# Fitting antibody loops to a TetR-family regulator

The starting design is an antibody Fv that meets its target, a bacterial transcriptional regulator of the TetR family, through its heavy-chain loops. Every structure and binding outcome here comes from computer prediction rather than measurement.

Target sequence: MPEDSVEHAVGDGLLLLHEDFRNPVLRARGAAWGTVLARALGRPLHADEAEGVRLGCQLARVWQGALVWWAFTREGAPRVALKTALEDWLRTAGY

Starting design: VH: EVKLVESGGGLVQPGGSRKLSCAASGFFFELQMMAWVRQAPGKGPEWVAFIKPVGTNIYYADTVTGRFTISRENAKNTLYLEMSSLRSEDTAMYYCARAYRFSPGGYFIDYWGQGTSVTVSS VL: DVVMTQTPLSLPVSLGDQASISCRSSQSLVDSDGNTDLHWYLQKPGQSPKLLIYKLSNRFSGVPDRFSGSGSGTDFTLKISRVEAEDLGVYFCSQFWDNRQTFGGGTKLEIK

Here is the predicted structure of the unmutated complex.
Amino acid sequence: MPEDSVEHAVGDGLLLLHEDFRNPVLRARGAAWGTVLARALGRPLHADEAEGVRLGCQLARVWQGALVWWAFTREGAPRVALKTALEDWLRTAGY
Amino acid sequence: EVKLVESGGGLVQPGGSRKLSCAASGFFFELQMMAWVRQAPGKGPEWVAFIKPVGTNIYYADTVTGRFTISRENAKNTLYLEMSSLRSEDTAMYYCARAYRFSPGGYFIDYWGQGTSVTVSS
Amino acid sequence: DVVMTQTPLSLPVSLGDQASISCRSSQSLVDSDGNTDLHWYLQKPGQSPKLLIYKLSNRFSGVPDRFSGSGSGTDFTLKISRVEAEDLGVYFCSQFWDNRQTFGGGTKLEIK
Repeated sequence: MPEDSVEHAVGDGLLLLHEDFRNPVLRARGAAWGTVLARALGRPLHADEAEGVRLGCQLARVWQGALVWWAFTREGAPRVALKTALEDWLRTAGY
Repeated sequence: EVKLVESGGGLVQPGGSRKLSCAASGFFFELQMMAWVRQAPGKGPEWVAFIKPVGTNIYYADTVTGRFTISRENAKNTLYLEMSSLRSEDTAMYYCARAYRFSPGGYFIDYWGQGTSVTVSS
Repeated sequence: DVVMTQTPLSLPVSLGDQASISCRSSQSLVDSDGNTDLHWYLQKPGQSPKLLIYKLSNRFSGVPDRFSGSGSGTDFTLKISRVEAEDLGVYFCSQFWDNRQTFGGGTKLEIK
């Protein structure tokens, strides 16, 4: 849900990632969240659950990378940068 | 609970135009493939149009190409079918449908709305 | 386009009978991964179609196991082992290969 506070969310998220990677409990929680996200994103894309999760993981990585890259460049609205990146991936994957 | 609710049907004269809407809820519409399928009275279903999440991946049946336009407004969870140059053979119940991919080229519809009726009559 | 041909057009049965509905495609529906692009729908009177079987033989959620689908690359069969009143209606086979869908003409399952 990109909104007016996306800049704060990205900045806070990058700072917290350092601690999440170093703390086994937080890292495990992060991995669990990633699985939930991948399943949710993949559910509409494919009838087979395992393939849906695989595609959802790819899409989640594209989304996260586009946010990080937008945070460096600050070009345009973050929602537009995310939408463009997601649509490029969807097109390439045949969606 | 998945819901697909079609609206915008009715009586229209030949050569006229009509825009159908489908309000979707209960699933992540933005990433979902969607279709329109119609069914003339007493006949089997006929696929009309297919749209993928990227709104430029669009396919039409030969019977409607050049006259009908499928589109989607993801912010509103709404699928559209704009129909122009309507003919008597376009008279049908129009269903909004949700489609899934099961292979690189294979799809199926898992859920149909209740439909909206379009009658083209002078 | 892929032409789907169903037989019979009408299938009168008694409740409890086995029913068998045939569908033939104008070309093979088997893809390179071995999946078969053949799906079955039931349309009860006054209702929209509902998915029964997808990919030849996979029952959709909530579909009783008395329904089974089988077939080869161009010849397909839907079987109902013991027909119940709720099974009456019109059955359609369908393919949705390469972004374009076609349906069979339907088979009406009705009481003798």

Residues are numbered sequentially along each chain, without an antibody numbering scheme. In CDR-H1, heavy-chain Leu31 sits among the target's Leu41, Pro44, Leu59 and Leu90, while heavy-chain Gln32 hydrogen-bonds to the backbone of the target's Pro44. CDR-H2 gathers around Tyr95, the target's final residue. From CDR-H3, heavy-chain Arg101 reaches both that tyrosine and the target's Ala47.

Each mutant is made from, and compared with, the running best, which is initially this design.

## The loops around the target's Tyr95 and Pro44

Heavy-chain Met33Ile is predicted to bind worse. Both side chains touch the target's Tyr95, so the contacts alone don't explain the drop. Flexible methionine may settle against the ring more easily than branched isoleucine.

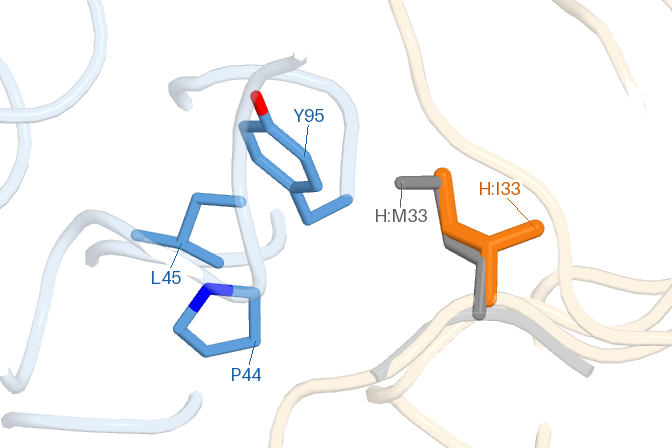
Heavy-chain Met33Ile beside the target's Pro44, Leu45 and Tyr95, with the old side chain gray, the new one orange and the target blue. In every panel, a dashed line is a polar contact in that particular model; a bond that most other predictions lack is treated as absent in the text.

A mutant combining heavy-chain Phe28Ile, Leu31Gly, Val54Ile and Phe102Tyr ranks far worse, and the model cannot place it reliably. Glycine removes the side chain that sat among the target's leucines, a plausible cause, though the other mutations may contribute.

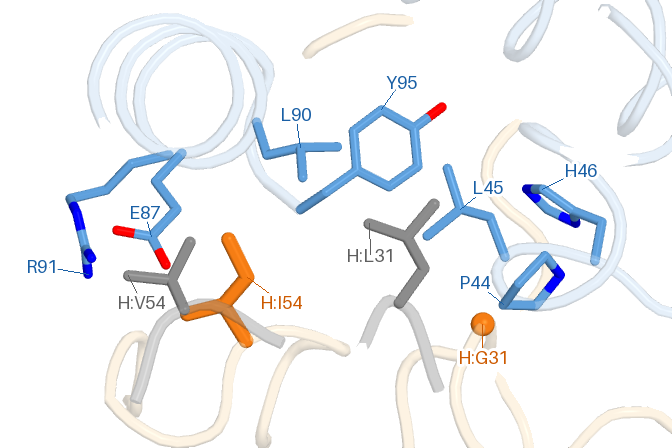
Heavy-chain Val54Ile and Leu31Gly near the target's Pro44, Leu90 and Tyr95.

With heavy-chain Pro53Ala and Arg101Ser, predicted binding is far worse and the pose becomes uncertain. Both original residues lay against the target's Tyr95, and the arginine also hydrogen-bonded to it and to the backbone of the target's Ala93. Serine is probably too short to do the same.

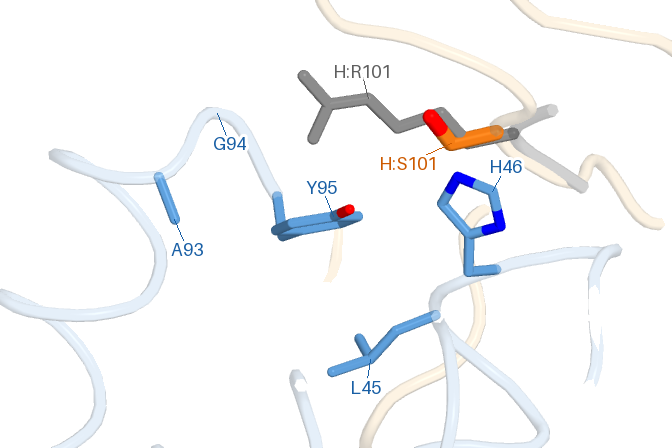
Heavy-chain Arg101Ser near the target's Ala93, Gly94 and Tyr95.

Heavy-chain Arg101Gln on its own also ranks far worse, with no dependable pose. Glutamine can form hydrogen bonds but is shorter and neutral, which suggests that the target's chain end needs arginine's reach, its positive charge or both.

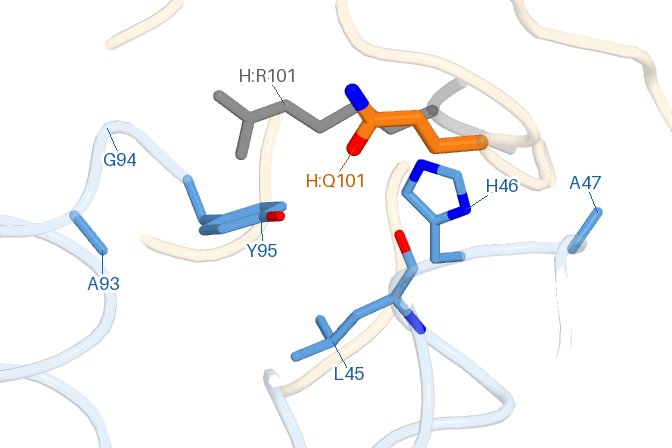
Heavy-chain Arg101Gln near the target's Ala47, Ala93 and Tyr95.

Together, heavy-chain Leu31Met, Pro53Leu, Phe102Ile and Phe108Ile rank worse. Met31 touches the target's Pro44 and Leu45 but gives up Leu41, Leu59 and Leu90. Heavy-chain Ile108 loses the target's Ala47, and heavy-chain Phe28 slips off Pro44. New contacts, including heavy-chain Leu53 against the target's Leu90, apparently fail to compensate.

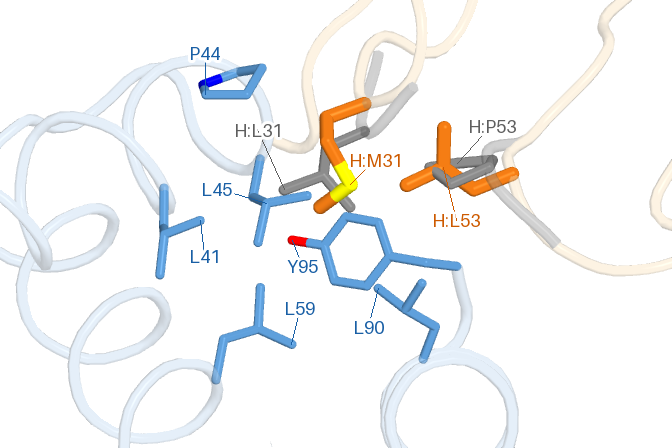
Heavy-chain Leu31Met and Pro53Leu with the target's Leu41, Pro44, Leu90 and Tyr95.

The pair heavy-chain Phe28Leu and Tyr100Gln is predicted to bind better, and both mutations enter the running best. Leu28 keeps the contact with the target's Pro44. Gln100 trades tyrosine's packing against the target's Pro44 and Ala47 for a hydrogen bond to the backbone of its Arg43. An amide suits an exposed backbone group, but either mutation could account for the gain.

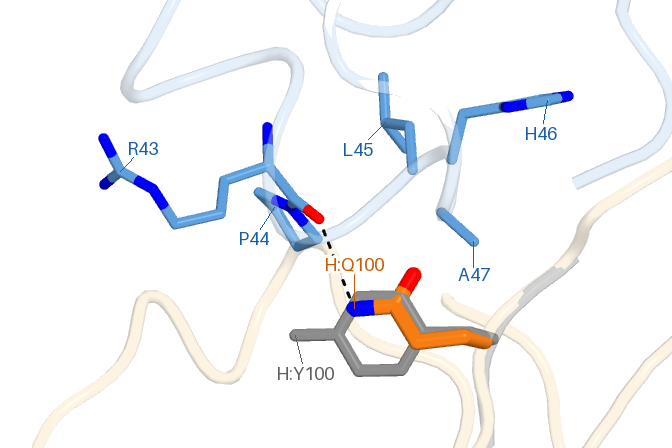
Heavy-chain Tyr100Gln beside the target's Arg43, Pro44 and Ala47.

## CDR-H1 and the target's hydrophobic helix faces

Combining heavy-chain Glu30Phe, Val54Asn and Ile58Lys with light-chain Asp37Ser gives a mutant that ranks better, and all four carry forward. Glu30 had no lasting contact, whereas Phe30 lies against the target's Trp63 and Leu86. Covering that nonpolar surface is a likely source of the gain, although it is not tested alone.

Heavy-chain Asn54 keeps only the target's Leu90 from valine's contacts, and heavy-chain position 58 and light-chain position 37 stay clear of the target. Meanwhile, heavy-chain Leu31 exchanges the target's Leu90 for Leu45, heavy-chain Pro53 picks up Leu90, and heavy-chain Arg101 now bonds to the backbone of the target's Gly94 instead of Ala93.

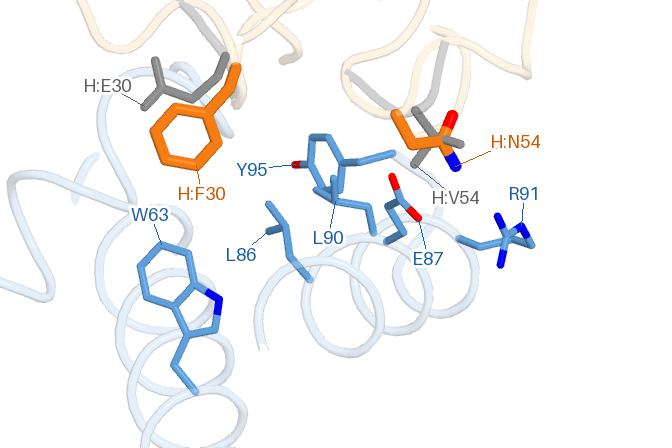
Heavy-chain Val54Asn and Glu30Phe with the target's Trp63, Leu86 and Leu90.

Heavy-chain Leu31Phe is predicted to bind far worse. The ring touches the target's Leu41, Pro44, Leu45 and Leu59 just as leucine did, and heavy-chain Phe30 even gains the target's Leu90. These contacts don't account for the loss; perhaps a broad, flat ring fits the hollow poorly.

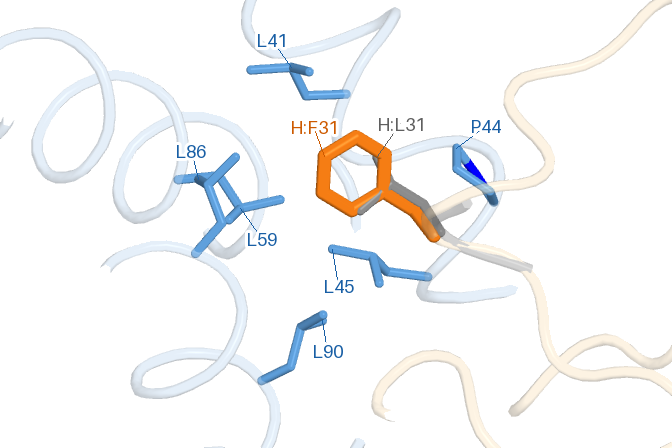
Heavy-chain Leu31Phe among the target's Leu41, Pro44, Leu45 and Leu59.

Heavy-chain Leu31Met, this time alone, ranks far worse and leaves the pose unresolved. Methionine is hydrophobic and close to leucine in size, so the pocket seems to favor leucine's forked shape too.

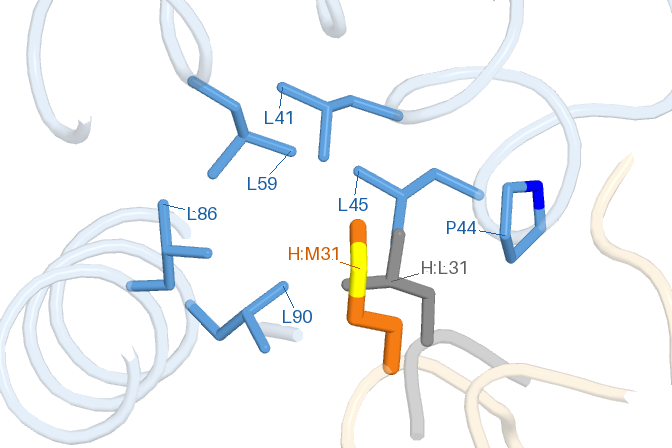
Heavy-chain Leu31Met near the target's Leu41, Leu45 and Leu59.

For heavy-chain Phe30Ile with Arg101Leu, the ranking is far worse and no reliable complex emerges. Isoleucine offers less surface to the target's Trp63 and Leu86, and leucine cannot make arginine's side-chain hydrogen bonds to the target's Gly94 and Tyr95. Either change could be responsible.

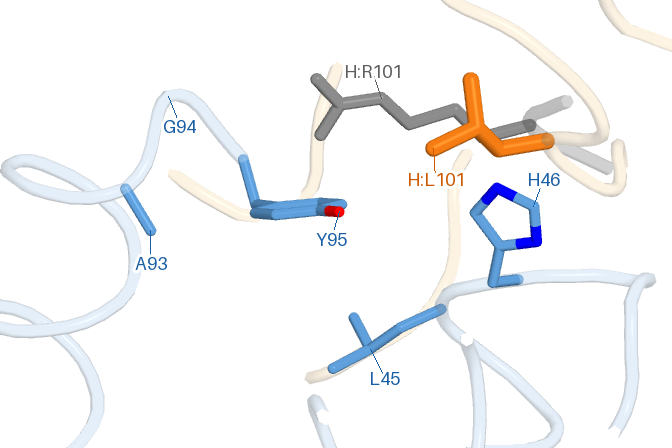
Heavy-chain Arg101Leu near the target's Ala93, Gly94 and Tyr95.

Predicted binding is far worse with heavy-chain Leu31Val, whose placement is uncertain. Valine is a carbon shorter and branches next to the backbone, so it probably cannot fill the space leucine occupied between the target's Leu41, Leu45 and Leu59.

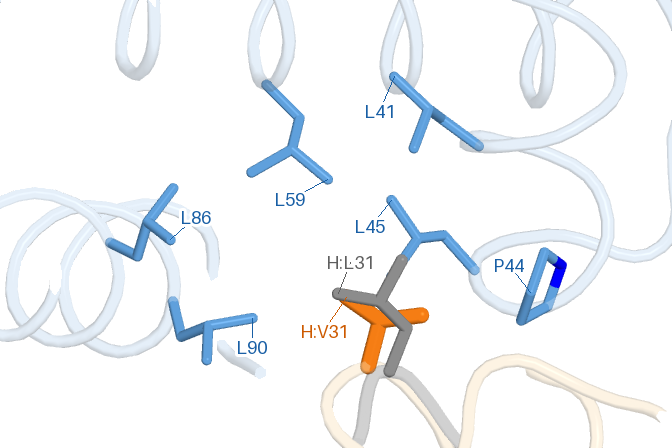
Heavy-chain Leu31Val near the target's Leu41, Pro44, Leu45 and Leu59.

## Across the heavy-chain interface

Heavy-chain Phe30Pro, Leu31Val, Met33Trp and Ser103Asp together rank far worse, without a trustworthy pose. The valine was already enough to do this by itself, so little can be learned about the others, including the bulky tryptophan where methionine met the target's Tyr95.

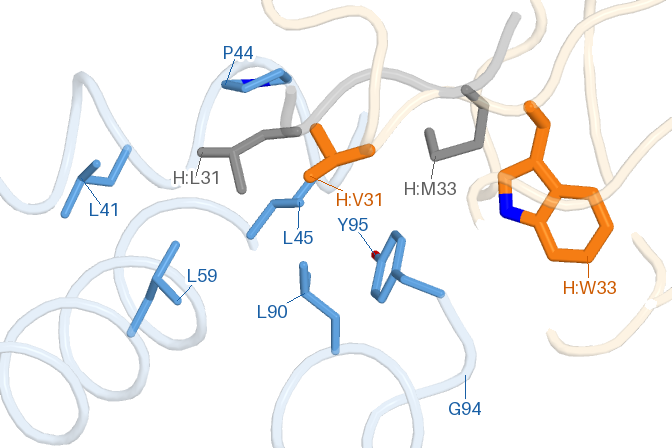
Heavy-chain Leu31Val and Met33Trp with the target's Leu41, Pro44 and Tyr95.

The mutant carrying heavy-chain Leu31Ile, Lys52Ala, Pro53Tyr and Phe102Trp is predicted to bind far worse and cannot be placed with confidence. It reshapes the side chain in the leucine pocket, removes the lysine that bonded to the backbone of the target's Gly94, and adds bulk where proline met the target's Leu90 and Tyr95. These effects cannot be separated.

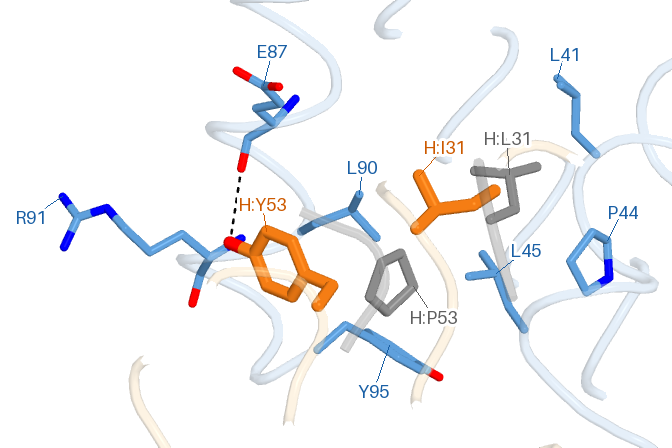
Heavy-chain Leu31Ile and Pro53Tyr near the target's Leu41, Leu90 and Tyr95.

Introducing heavy-chain Leu28Phe, Leu31Pro, Pro53Ser and Phe102Leu yields a far worse ranking and an unsettled pose. Phe28 was tolerated in the starting design, and Phe102 only grazed the target's His46 and Ala47. Suspicion therefore falls more on the proline replacing Leu31 and the serine replacing Pro53, each of which removes nonpolar packing.

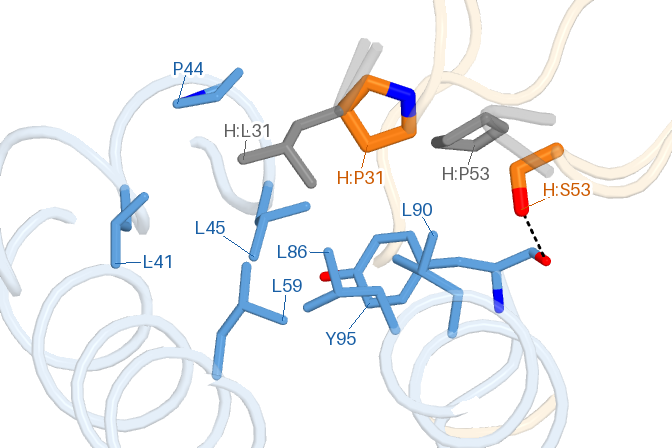
Heavy-chain Leu31Pro and Pro53Ser near the target's Leu45, Leu59, Leu90 and Tyr95.

Heavy-chain Leu31Asn plus Arg101Asp ranks far worse, again with no credible pose. Asparagine resembles leucine in outline but would bring a polar amide into a hydrophobic pocket. Aspartate shortens and reverses the charge of the side chain that bonded to the target's Gly94 and Tyr95. Both look unfavorable.

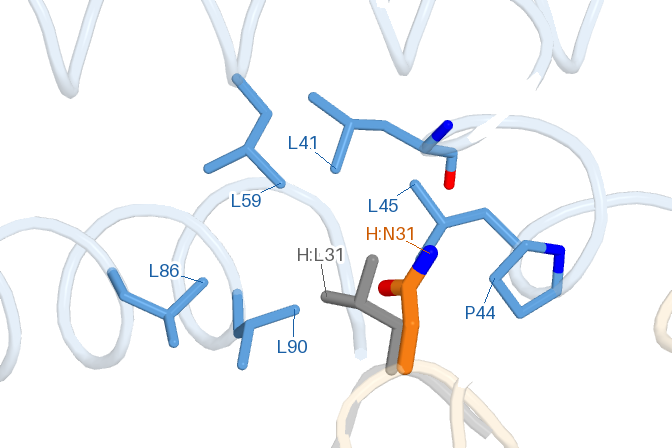
Heavy-chain Leu31Asn, laid onto the earlier design's pose, near the target's Leu41, Leu45 and Leu59.

Rewriting CDR-H3 with heavy-chain Gln100Met, Arg101Trp, Ser103Pro and Phe108Ser makes predicted binding far worse, and the model finds no firm arrangement. The mutant gives up the glutamine that bonded to the target's Arg43, the arginine at its chain end and the ring against its Ala47. The result fits the other Arg101 replacements without isolating that position.

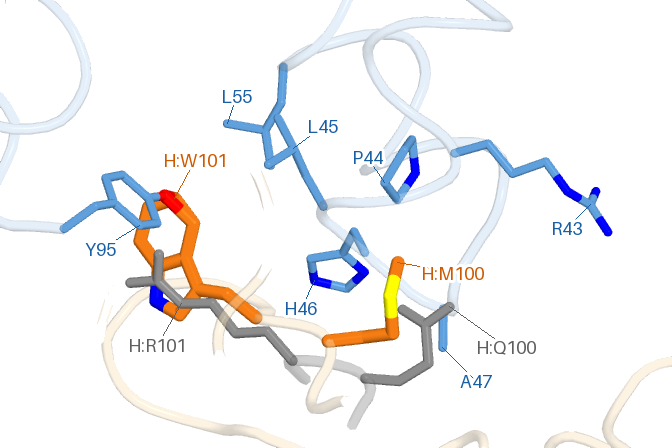
Heavy-chain Arg101Trp and Gln100Met near the target's Arg43, Ala47 and Tyr95.

The set of heavy-chain Leu28Asp, Phe30Trp, Met33Ser and Phe102Arg ranks far worse, its pose in doubt. Aspartate puts a charge where leucine met the target's Leu41 and Pro44, tryptophan may crowd the target's Trp63, and serine offers little to its Tyr95. Any of these might matter.

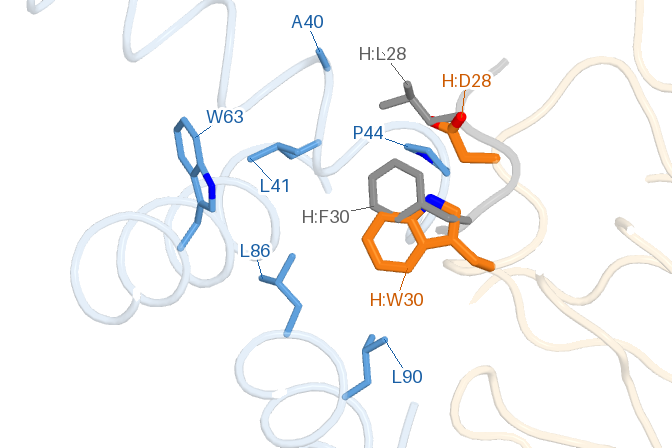
Heavy-chain Phe30Trp and Leu28Asp with the target's Leu41, Pro44, Trp63 and Leu86.

## The CDR-H2 backbone

Heavy-chain Gly55Pro is predicted to bind better and joins the running best. Neither residue makes a lasting contact with the target, and heavy-chain Lys52 loses its hydrogen bond to the target's Gly94, so contacts don't explain the improvement. Proline restricts the backbone far more than glycine and may steady the loop in a useful shape.

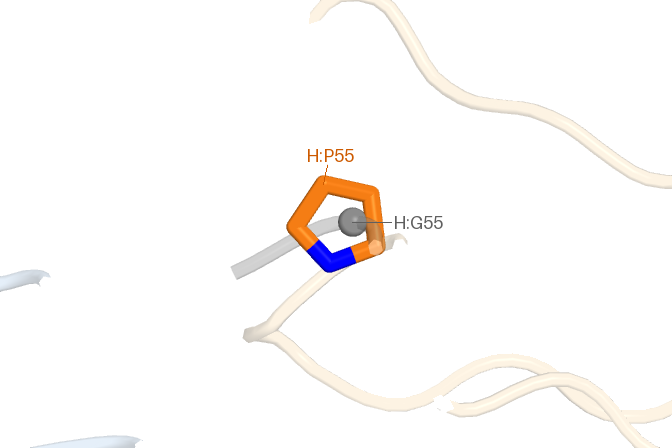
Heavy-chain Gly55Pro, with no target residue close enough to be drawn.

## What this target wants from a binder

The best design overall carries heavy-chain Phe28Leu, Glu30Phe, Val54Asn, Gly55Pro, Ile58Lys and Tyr100Gln, plus light-chain Asp37Ser. It ranks far better than the start, with a confidently predicted interface.

Final design: VH: EVKLVESGGGLVQPGGSRKLSCAASGFLFFLQMMAWVRQAPGKGPEWVAFIKPNPTNKYYADTVTGRFTISRENAKNTLYLEMSSLRSEDTAMYYCARAQRFSPGGYFIDYWGQGTSVTVSS VL: DVVMTQTPLSLPVSLGDQASISCRSSQSLVDSDGNTSLHWYLQKPGQSPKLLIYKLSNRFSGVPDRFSGSGSGTDFTLKISRVEAEDLGVYFCSQFWDNRQTFGGGTKLEIK

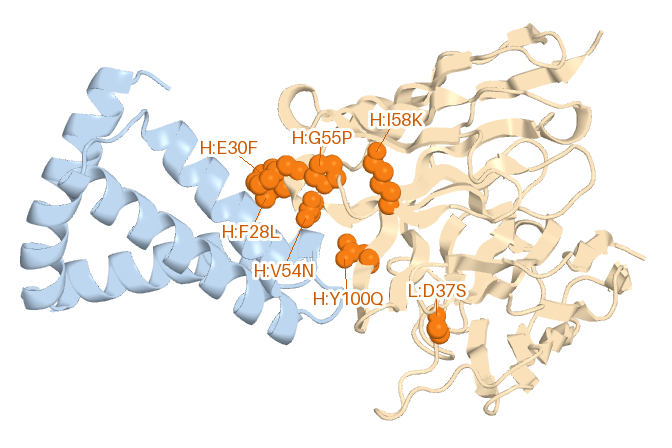
The whole final complex, with the target pale blue, the binder pale orange and the side chains that differ from the start as orange spheres.

The predictions favor a hydrophobic CDR-H1 with closely matched shapes. Heavy-chain position 31 needs leucine among the target's Leu41, Pro44, Leu45 and Leu59; phenylalanine, methionine and valine each rank far worse as single mutations. Beside it, heavy-chain Leu28 covers the target's Leu41 and Pro44, and heavy-chain Phe30 covers its Trp63 and Leu86, though both arrived with other mutations. Heavy-chain Gln32 keeps its hydrogen bond to the backbone of the target's Pro44.

At the target's chain end, the predictions favor arginine at heavy-chain position 101, bonding to the target's Ala47 and Gly94 and resting against its Tyr95. Heavy-chain Met33, Lys52 and Pro53 surround that tyrosine, heavy-chain Asn54 pairs with its backbone, and proline is preferred to glycine at heavy-chain position 55. Heavy-chain Phe108 supplies a ring against the target's Ala47. The hydrogen bond from heavy-chain Gln100 is absent from the final interface, so it appears less central.

By these predictions, the changes to avoid are reshaping heavy-chain Leu31, shortening or neutralizing heavy-chain Arg101, and putting branched isoleucine in place of heavy-chain Met33, even when the substitution looks conservative.